# Fitting a minibinder to a phage ABA sandwich domain

The binder covers a surface where helices and strands meet on a phage ABA sandwich domain-containing protein from Pelotomaculum. The helical side presents hydrophobic side chains bordered by charged ones, while the strands and an adjoining loop offer both nonpolar surface and backbone groups that can form hydrogen bonds. All structures and outcomes here come from computer modelling, so they are plausible forecasts that no experiment has confirmed.

Target sequence: MDITKIFALSNKELNILIALKVYKWIPVQGNWWMNPSEQFNCSPEKADAWMHETTDIGVSYKGKKYTGWPDINFNPSTNIDDAYKLEEHIKNLGLQNSYIKALCNIVIDETWGLIHATPKQRCQAALFAVMS

Starting binder, 69 residues: MKKKEKSEKEYEEALDKLFDLAHKLIKSNDEDDFEEAKEFYEKETEEFGELAEEFDDLFFIVELLFDFP

Co-folded model of the target and the binder:
Amino acid sequence: MDITKIFALSNKELNILIALKVYKWIPVQGNWWMNPSEQFNCSPEKADAWMHETTDIGVSYKGKKYTGWPDINFNPSTNIDDAYKLEEHIKNLGLQNSYIKALCNIVIDETWGLIHATPKQRCQAALFAVMS
Amino acid sequence: MKKKEKSEKEYEEALDKLFDLAHKLIKSNDEDDFEEAKEFYEKETEEFGELAEEFDDLFFIVELLFDFP
């Protein structure tokens, strides 16, 4: 994996690749994702309830339209809470050492930089750890 | 109005098909599956001009996946 390609990715591209490559999710619309390994828990019937807690309509899946762009509900490249969930997923994959090594190469200050790594830097490290 | 109602059903069916093609490509990572999805997207986008935005969003994902196998 060429890390230079990873650095060139936009926030939108990072969000998409994190969903596809790290979480192994499938798209249900542009920025909405479903975990196929837990499809029974993320079926359109259950997803409808979660996606419609507000008046917003977000994704199209199996003929039901859930309009929505930009990536409001899944945004690990910008949203720190989503980035923390991503780190927990990396730990569950057993890739924490590869992730930390990648993040060390991305941040300038090895100690302070790691503690204060941005959501985007965390996505870049996670993607590199998974795809290497 | 009737044209819009007919277009909405056909749009939903076409969008579901594009999702199926995208999901197939996600599993296979095969150039033939990418070309099938691309041809379908281009055909349907011409037919559903005003409603094409959701096709564009989904096809962007397809293109990105193919670039990062």
């Amino acid at each position: 994996m060429d890390i230079t390609k990873i650095f060139a990715l936009s926030n939108k591209e990072l969000n998409i690749l994190i969903a596809l490559k790290v979480y192994k999710w499938i798209p249900v619309q542009g920025n909405w994702w479903m975990n196929p390994s837990e499809q029974f828990n993320c079926s359109p019937e259950k997803a409808d309830a979660w996606m419609h807690e507000t008046t917003d309509i977000g994704v199209s899946y199996k003929g039901k339209k859930y309009t929505g762009w930009p990536d409001i509900n899944f945004n690990p490249s910008t949203n720190i809470d989503d980035a923390y969930k991503l780190e927990e997923h990396i730990k569950n994959l057993g890739l924490q050492n590869s992730y930390i090594k990648a993040l060390c190469n991305i941040v300038i200050d090895e100690t302070w930089g790691l503690i204060h790594a941005t959501p985007k830097q965390r996505c870049q490290a996670a993607l590199f750890a998974v795809m290497s | 109005m009737k044209k819009k109602e007919k277009s909405e059903k056909e749009y939903e069916e076409a969008l579901d098909k594009l999702f199926d093609l995208a999901h197939k490509l996600i599993k296979s990572n095969d150039e033939d599956d990418f070309e099938e999805a691309k041809e379908f997207y281009e055909k349907e986008t011409e037919e559903f001009g005003e409603l094409a935005e959701e096709f564009d969003d989904l096809f962007f994902i397809v293109e990105l996946l193919f670039d990062f196998p």

At the outset, the binder's first helix lies against target residues Ile26 to Gln29. Its third helix and tail cover the target's Ile16, Leu17, Leu20 and their neighbours. Each design is made from, and compared with, the parent sequence, meaning the best one so far.

## What does His23Arg + Asp57Gly do to the starting binder?

The pair is predicted to weaken binding, and the parent sequence stays. Binder His23 had rested on target Ile26 and Pro27 and hydrogen-bonded to the Pro27 backbone, whereas Asp57 had no steady partner. The model cannot place the new design reliably. Arginine may be too long to reproduce the histidine's bond, or glycine may loosen the third helix.

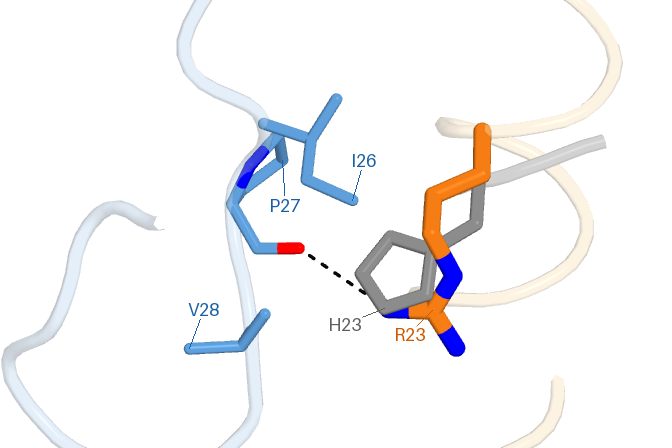
His23Arg beside target Ile26, Pro27 and Val28, with the old side chain gray, the new one orange and target residues blue. The close-ups each come from a single predicted structure, whose polar contacts are dashed; the description keeps to bonds found in a majority of the models.

## How does Asp16Ser + Asn29Gln fare?

This design is more likely to bind, by the model, and both substitutions enter the parent sequence. Both sit at the fringe. Binder position 16, in the first helix, trades a faint contact with target Lys62 for one with Gln29, and loop position 29 begins to graze target Lys21. Elsewhere, binder Glu12 gains a hydrogen bond to target Gln29, and binder Ile26 meets the target's own Ile26. The benefit may come from a small reseating of the helix, though neither substitution can be credited alone.

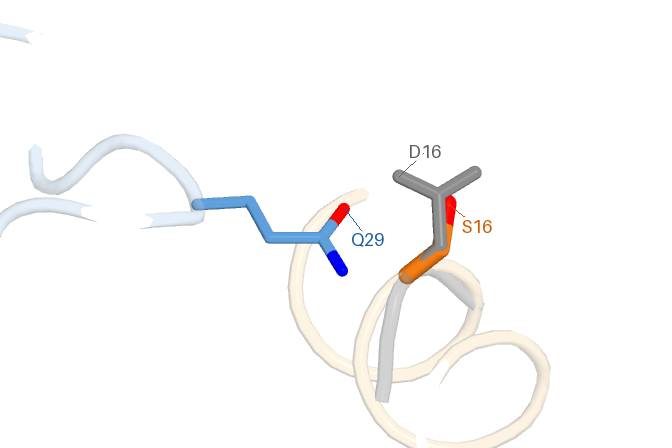
Asp16Ser near target Gln29, with the old binder superimposed on the new pose.

## What follows from Phe19Tyr?

Phe19Tyr is predicted to be advantageous and is carried forward. The ring, on the binder's first helix, still lies across target Pro27, Val28 and Gln29, and the residue now also hydrogen-bonds to the Val28 backbone. Tyrosine probably suits this spot because its hydroxyl satisfies an exposed backbone group without sacrificing aromatic packing.

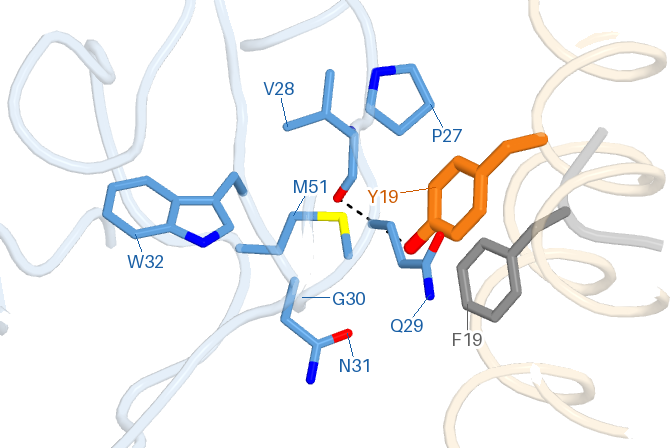
Phe19Tyr among target Pro27, Val28, Gln29 and neighbouring residues.

## What happens with Glu12His + Leu64Arg?

The model predicts much weaker binding, so neither is kept. Binder Glu12 had bonded to target Gln29, and Leu64, in the third helix, had nestled against target Glu13, Ile16 and Leu17. No dependable pose emerges afterward. Placing a charge against that largely hydrophobic patch is a plausible cost, but the histidine may contribute too.

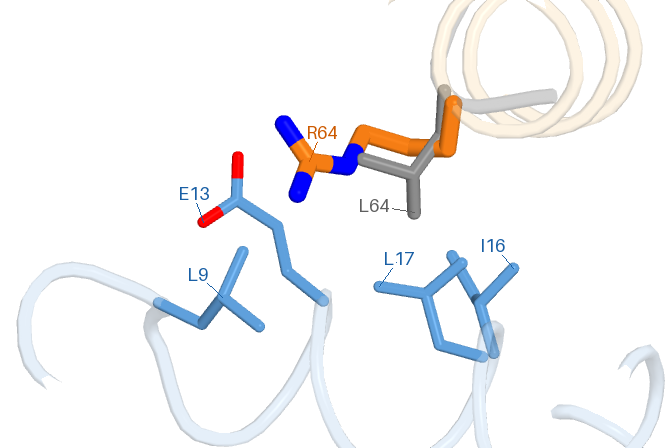
Leu64Arg near target Leu9, Glu13, Ile16 and Leu17, with the variant overlaid on the earlier pose.

## What is the effect of Glu54Ala + Leu64Ile?

The combination is predicted to be damaging and is dropped. Binder Glu54, in the third helix, had touched target Gly30 and hydrogen-bonded to the backbone of Gly30 and Asn31; alanine makes no lasting contact. Ile64 keeps the leucine's partners. The lost bonds are the visible explanation, although isoleucine's branching close to the backbone could also fit less well.

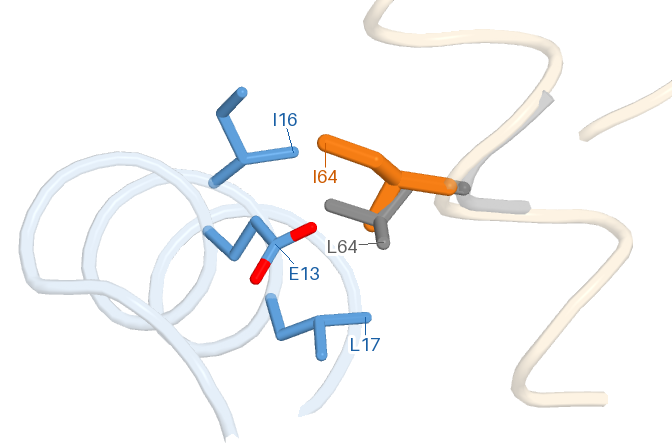
Leu64Ile against target Glu13, Ile16 and Leu17.

## Where does His23Trp + Leu64Met lead?

It yields a design far less likely to bind, by the model, and the parent sequence stands. With no trustworthy pose, neither His23's bond to the target Pro27 backbone nor Leu64's packing has a clear replacement. Tryptophan may crowd the target strand, and flexible methionine may fill the leucine's place less snugly.

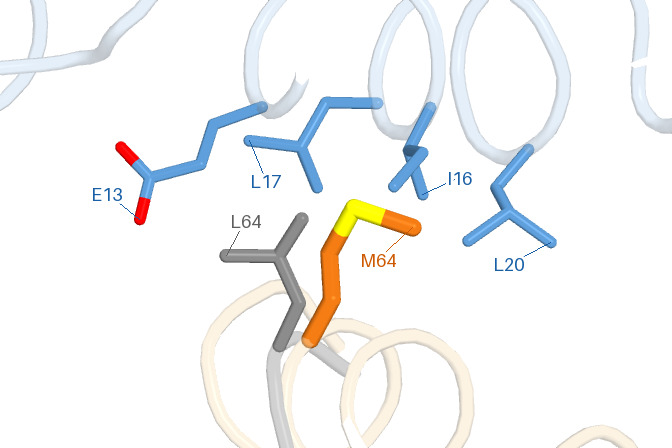
Leu64Met near target Glu13, Ile16, Leu17 and Leu20, with the variant overlaid on the earlier pose.

## How does the model judge Asp57Asn + Leu64Tyr?

It predicts severe damage, and both are discarded. In the parent sequence, binder Asp57 now forms a salt bridge with target Lys12, which asparagine reduces to a hydrogen bond. Tyr64 leaves target Ile16 and Leu17, lying instead against Leu9 and Glu13 and bonding to the latter. Binder Ile61 gains target Leu20, but Phe60 loses target Lys12 and Asp67 loses its backbone bond to target Lys5. The large ring seems to shift the helix, and its new hydrogen bond apparently cannot compensate.

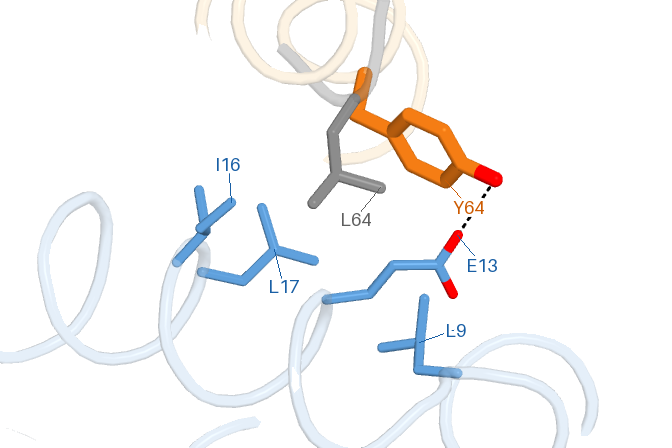
Leu64Tyr with target Leu9, Glu13, Ile16 and Leu17.

## What comes of Leu25Tyr + Thr45Ala?

Together they are predicted to strengthen binding, and both join the parent sequence. These positions, in the binder's first and second helices, have no steady target contact before or after. Binder Pro69 gains a backbone hydrogen bond to target Lys21, while Glu54 loses its packing against target Gly30. The contacts do not really explain the gain; an effect on the binder's own fold is possible.

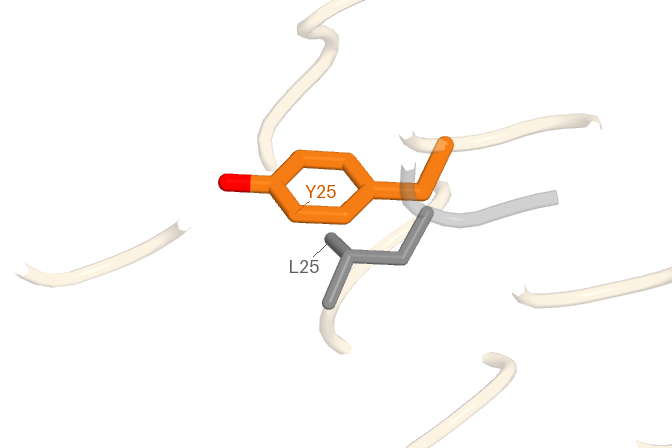
Leu25Tyr, with no target residue near enough to be drawn.

## What does Leu65Phe + Phe68Val change?

The design is less likely to bind, by the model, and is set aside. Binder Phe65, in the third helix, keeps target Leu20 and adds Lys21. In the tail, Phe68 had spanned target Lys5, Leu9, Leu17 and Met131. Valine retains Lys5, Leu17 and the backbone bond to Lys21, and picks up Met1, but gives up Leu9 and Met131, suggesting it is too small for the hollow. Amid other rearrangements, the binder's Asp57 salt bridge and Pro69 bond also disappear.

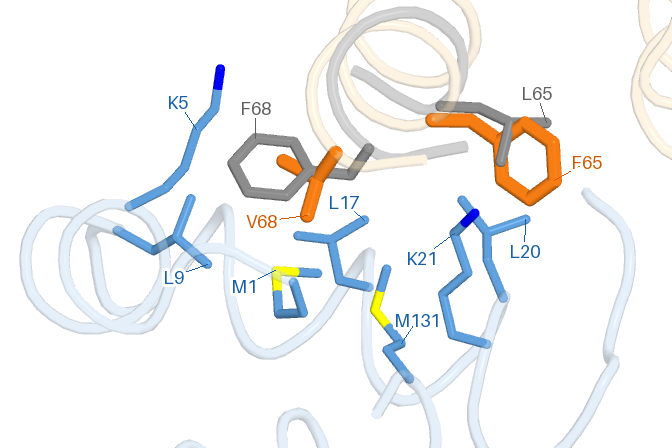
Leu65Phe + Phe68Val amid target Lys5, Leu9, Leu17, Leu20, Lys21 and Met131.

## How does Leu58Phe + Leu64Ala turn out?

Predicted binding falls sharply, so the parent sequence is unchanged. Binder Leu58 had only brushed target Pro27, whereas Leu64 had covered target Ile16 and Leu17. The resulting pose is too uncertain to read. Alanine probably leaves a gap over that patch, and the bulkier Phe58 may add strain.

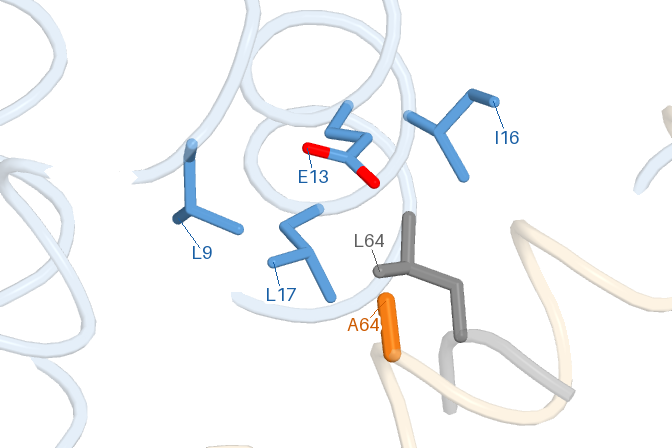
Leu64Ala near target Leu9, Glu13, Ile16 and Leu17, with the variant overlaid on the earlier pose.

## What about Glu54Tyr + Phe68Met?

This pair is predicted to be highly damaging and goes no further. It replaces binder Glu54, which touches target Gln29 and bonds to the Gly30 backbone, along with the ring that reaches target Leu9 and Met131. The model finds no convincing placement. Losing a carboxylate at the loop, a broad flat side chain at the tail, or both could be responsible.

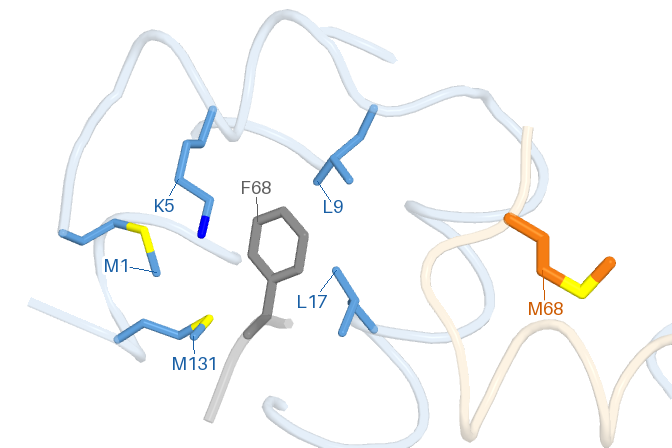
Phe68Met near target Lys5, Leu9, Leu17 and Met131, with the variant overlaid on the earlier pose.

## What results from Tyr19Phe + Ile26Glu?

The result is much less likely to bind, by the model, and is not retained. Binder position 19 loses the hydroxyl that bonds to target Val28, and position 26 puts a charge where isoleucine had met target Leu20, Ile26 and Pro27. No reliable complex is obtained. Since earlier designs docked with Phe19, the glutamate is the stronger suspect.

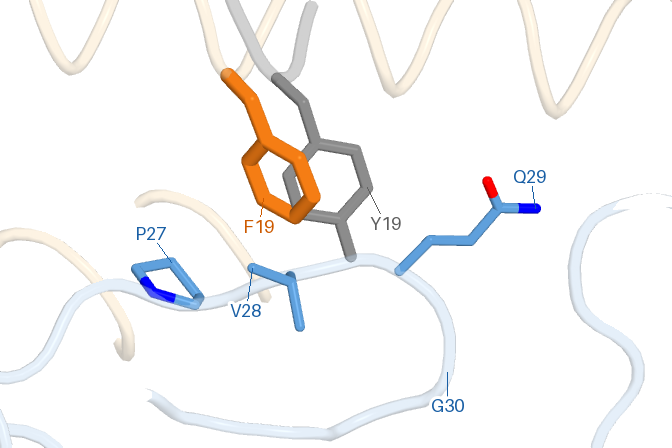
Tyr19Phe beside target Pro27, Val28, Gln29 and Gly30, with the variant overlaid on the earlier pose.

## What does Leu65Phe do alone?

It is predicted to be tolerated, without a gain that would displace the parent sequence. The ring again touches target Leu20 and Lys21, while binder Ile26 loses target Pro27 and Pro69 loses its bond to target Lys21. This even exchange points to Phe68Val as the likelier cost in the earlier pair.

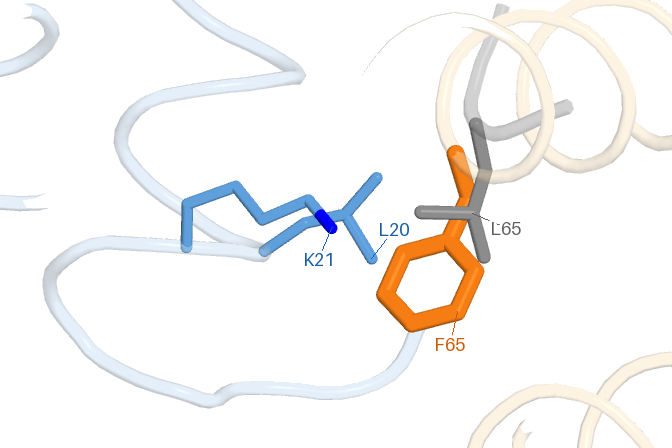
Leu65Phe against target Leu20 and Lys21.

## How much does Glu12Leu matter?

Predicted binding hardly changes, and the parent sequence keeps Glu12. Leucine gives up the hydrogen bond to target Gln29, and binder Asp57 loses its salt bridge to target Lys12. Both polar contacts thus look dispensable, perhaps because water competes for them. That also casts more suspicion on Leu64Arg in the design containing Glu12His.

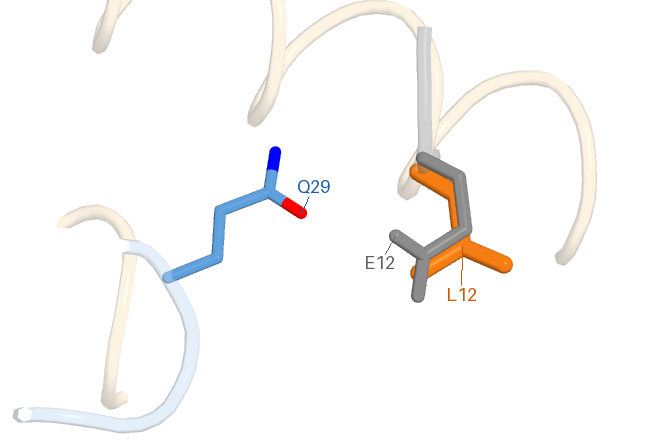
Glu12Leu near target Gln29.

## What is the outcome of Phe60His?

By the model, it is about as likely to bind, and it is not adopted. Binder Phe60, in the third helix, had lain against target Lys12, Glu13 and Ile16; histidine holds none of them steadily. Meanwhile binder His23 gains packing and a hydrogen bond with target Tyr61, and Glu54 exchanges its contact with target Gln29 for a bond to the Asn31 backbone. These gains may offset the loss.

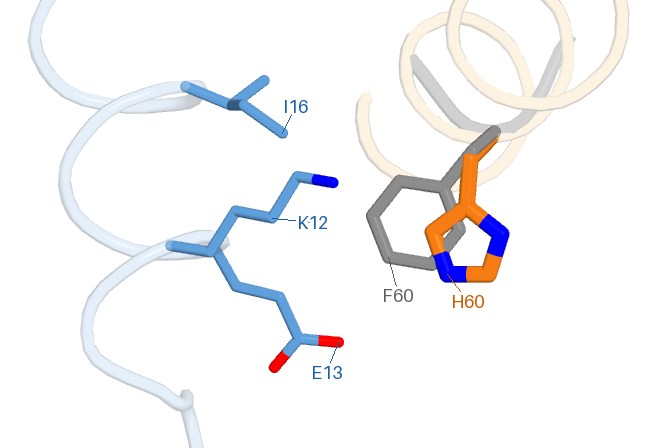
Phe60His near target Lys12, Glu13 and Ile16.

## How does Asp57Asn + Leu65Gln compare?

The pair is predicted to be tolerated, leaving the parent sequence in place. Binder Asn57 replaces the salt bridge with hydrogen bonds to target Lys12 and Asn31. Gln65 trades packing on target Leu20 for a hydrogen bond to Lys21, which binder Pro69 releases. Both positions seem to accept neutral polar groups, implicating Leu64Tyr in the earlier design containing Asp57Asn.

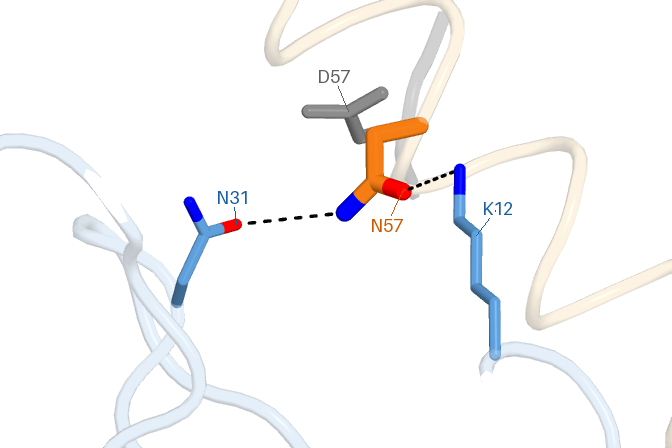
Asp57Asn with target Lys12 and Asn31.

## Which design comes out best?

The best carries Asp16Ser + Phe19Tyr + Leu25Tyr + Asn29Gln + Thr45Ala. It is predicted to bind far better than the starting binder, with a confidently modelled interface.

Final sequence: MKKKEKSEKEYEEALSKLYDLAHKYIKSQDEDDFEEAKEFYEKEAEEFGELAEEFDDLFFIVELLFDFP

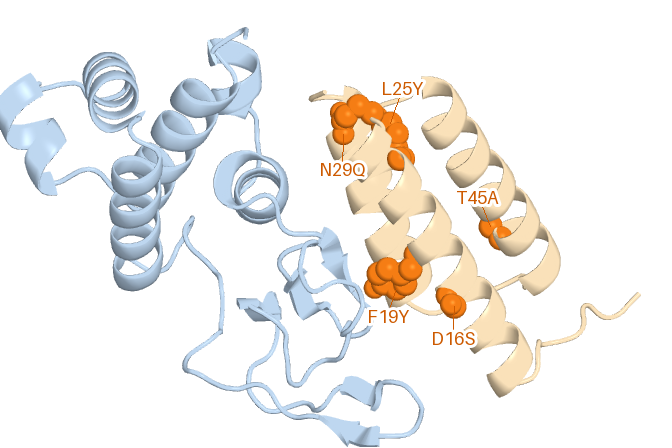
The whole final complex, with the target pale blue, the binder pale orange and side chains that differ from the start as orange spheres.

## What does this target want from a binder?

Along the target strand, the predictions favor tyrosine at binder position 19, combining ring packing with a bond to the Val28 backbone; this is the only gain traced to a single substitution. They also favor keeping binder His23 for the target Pro27 backbone, a nonpolar Ile26 beside it, and Glu54 for the target loop at Gly30.

On the helical side, they favor leucine at binder position 64, over target Ile16 and Leu17, and a large aromatic side chain at 68, reaching target Leu9 and Met131. Every design that replaces Leu64 fares worse, although each also carries another substitution, as do those altering positions 23, 26, 54 and 68. Binder Ile61 lies against target Ile16, Pro27 and Trp33 but is never varied.

Binder positions 12, 57, 60 and 65 appear more forgiving. The binder's Glu53 sits near the target's Glu53, a possible repulsion that remains untested. The predictions chiefly argue against putting charges on the hydrophobic patches, changing the size or shape of Leu64, shrinking Phe68, and removing side chains that bond to the target's backbone.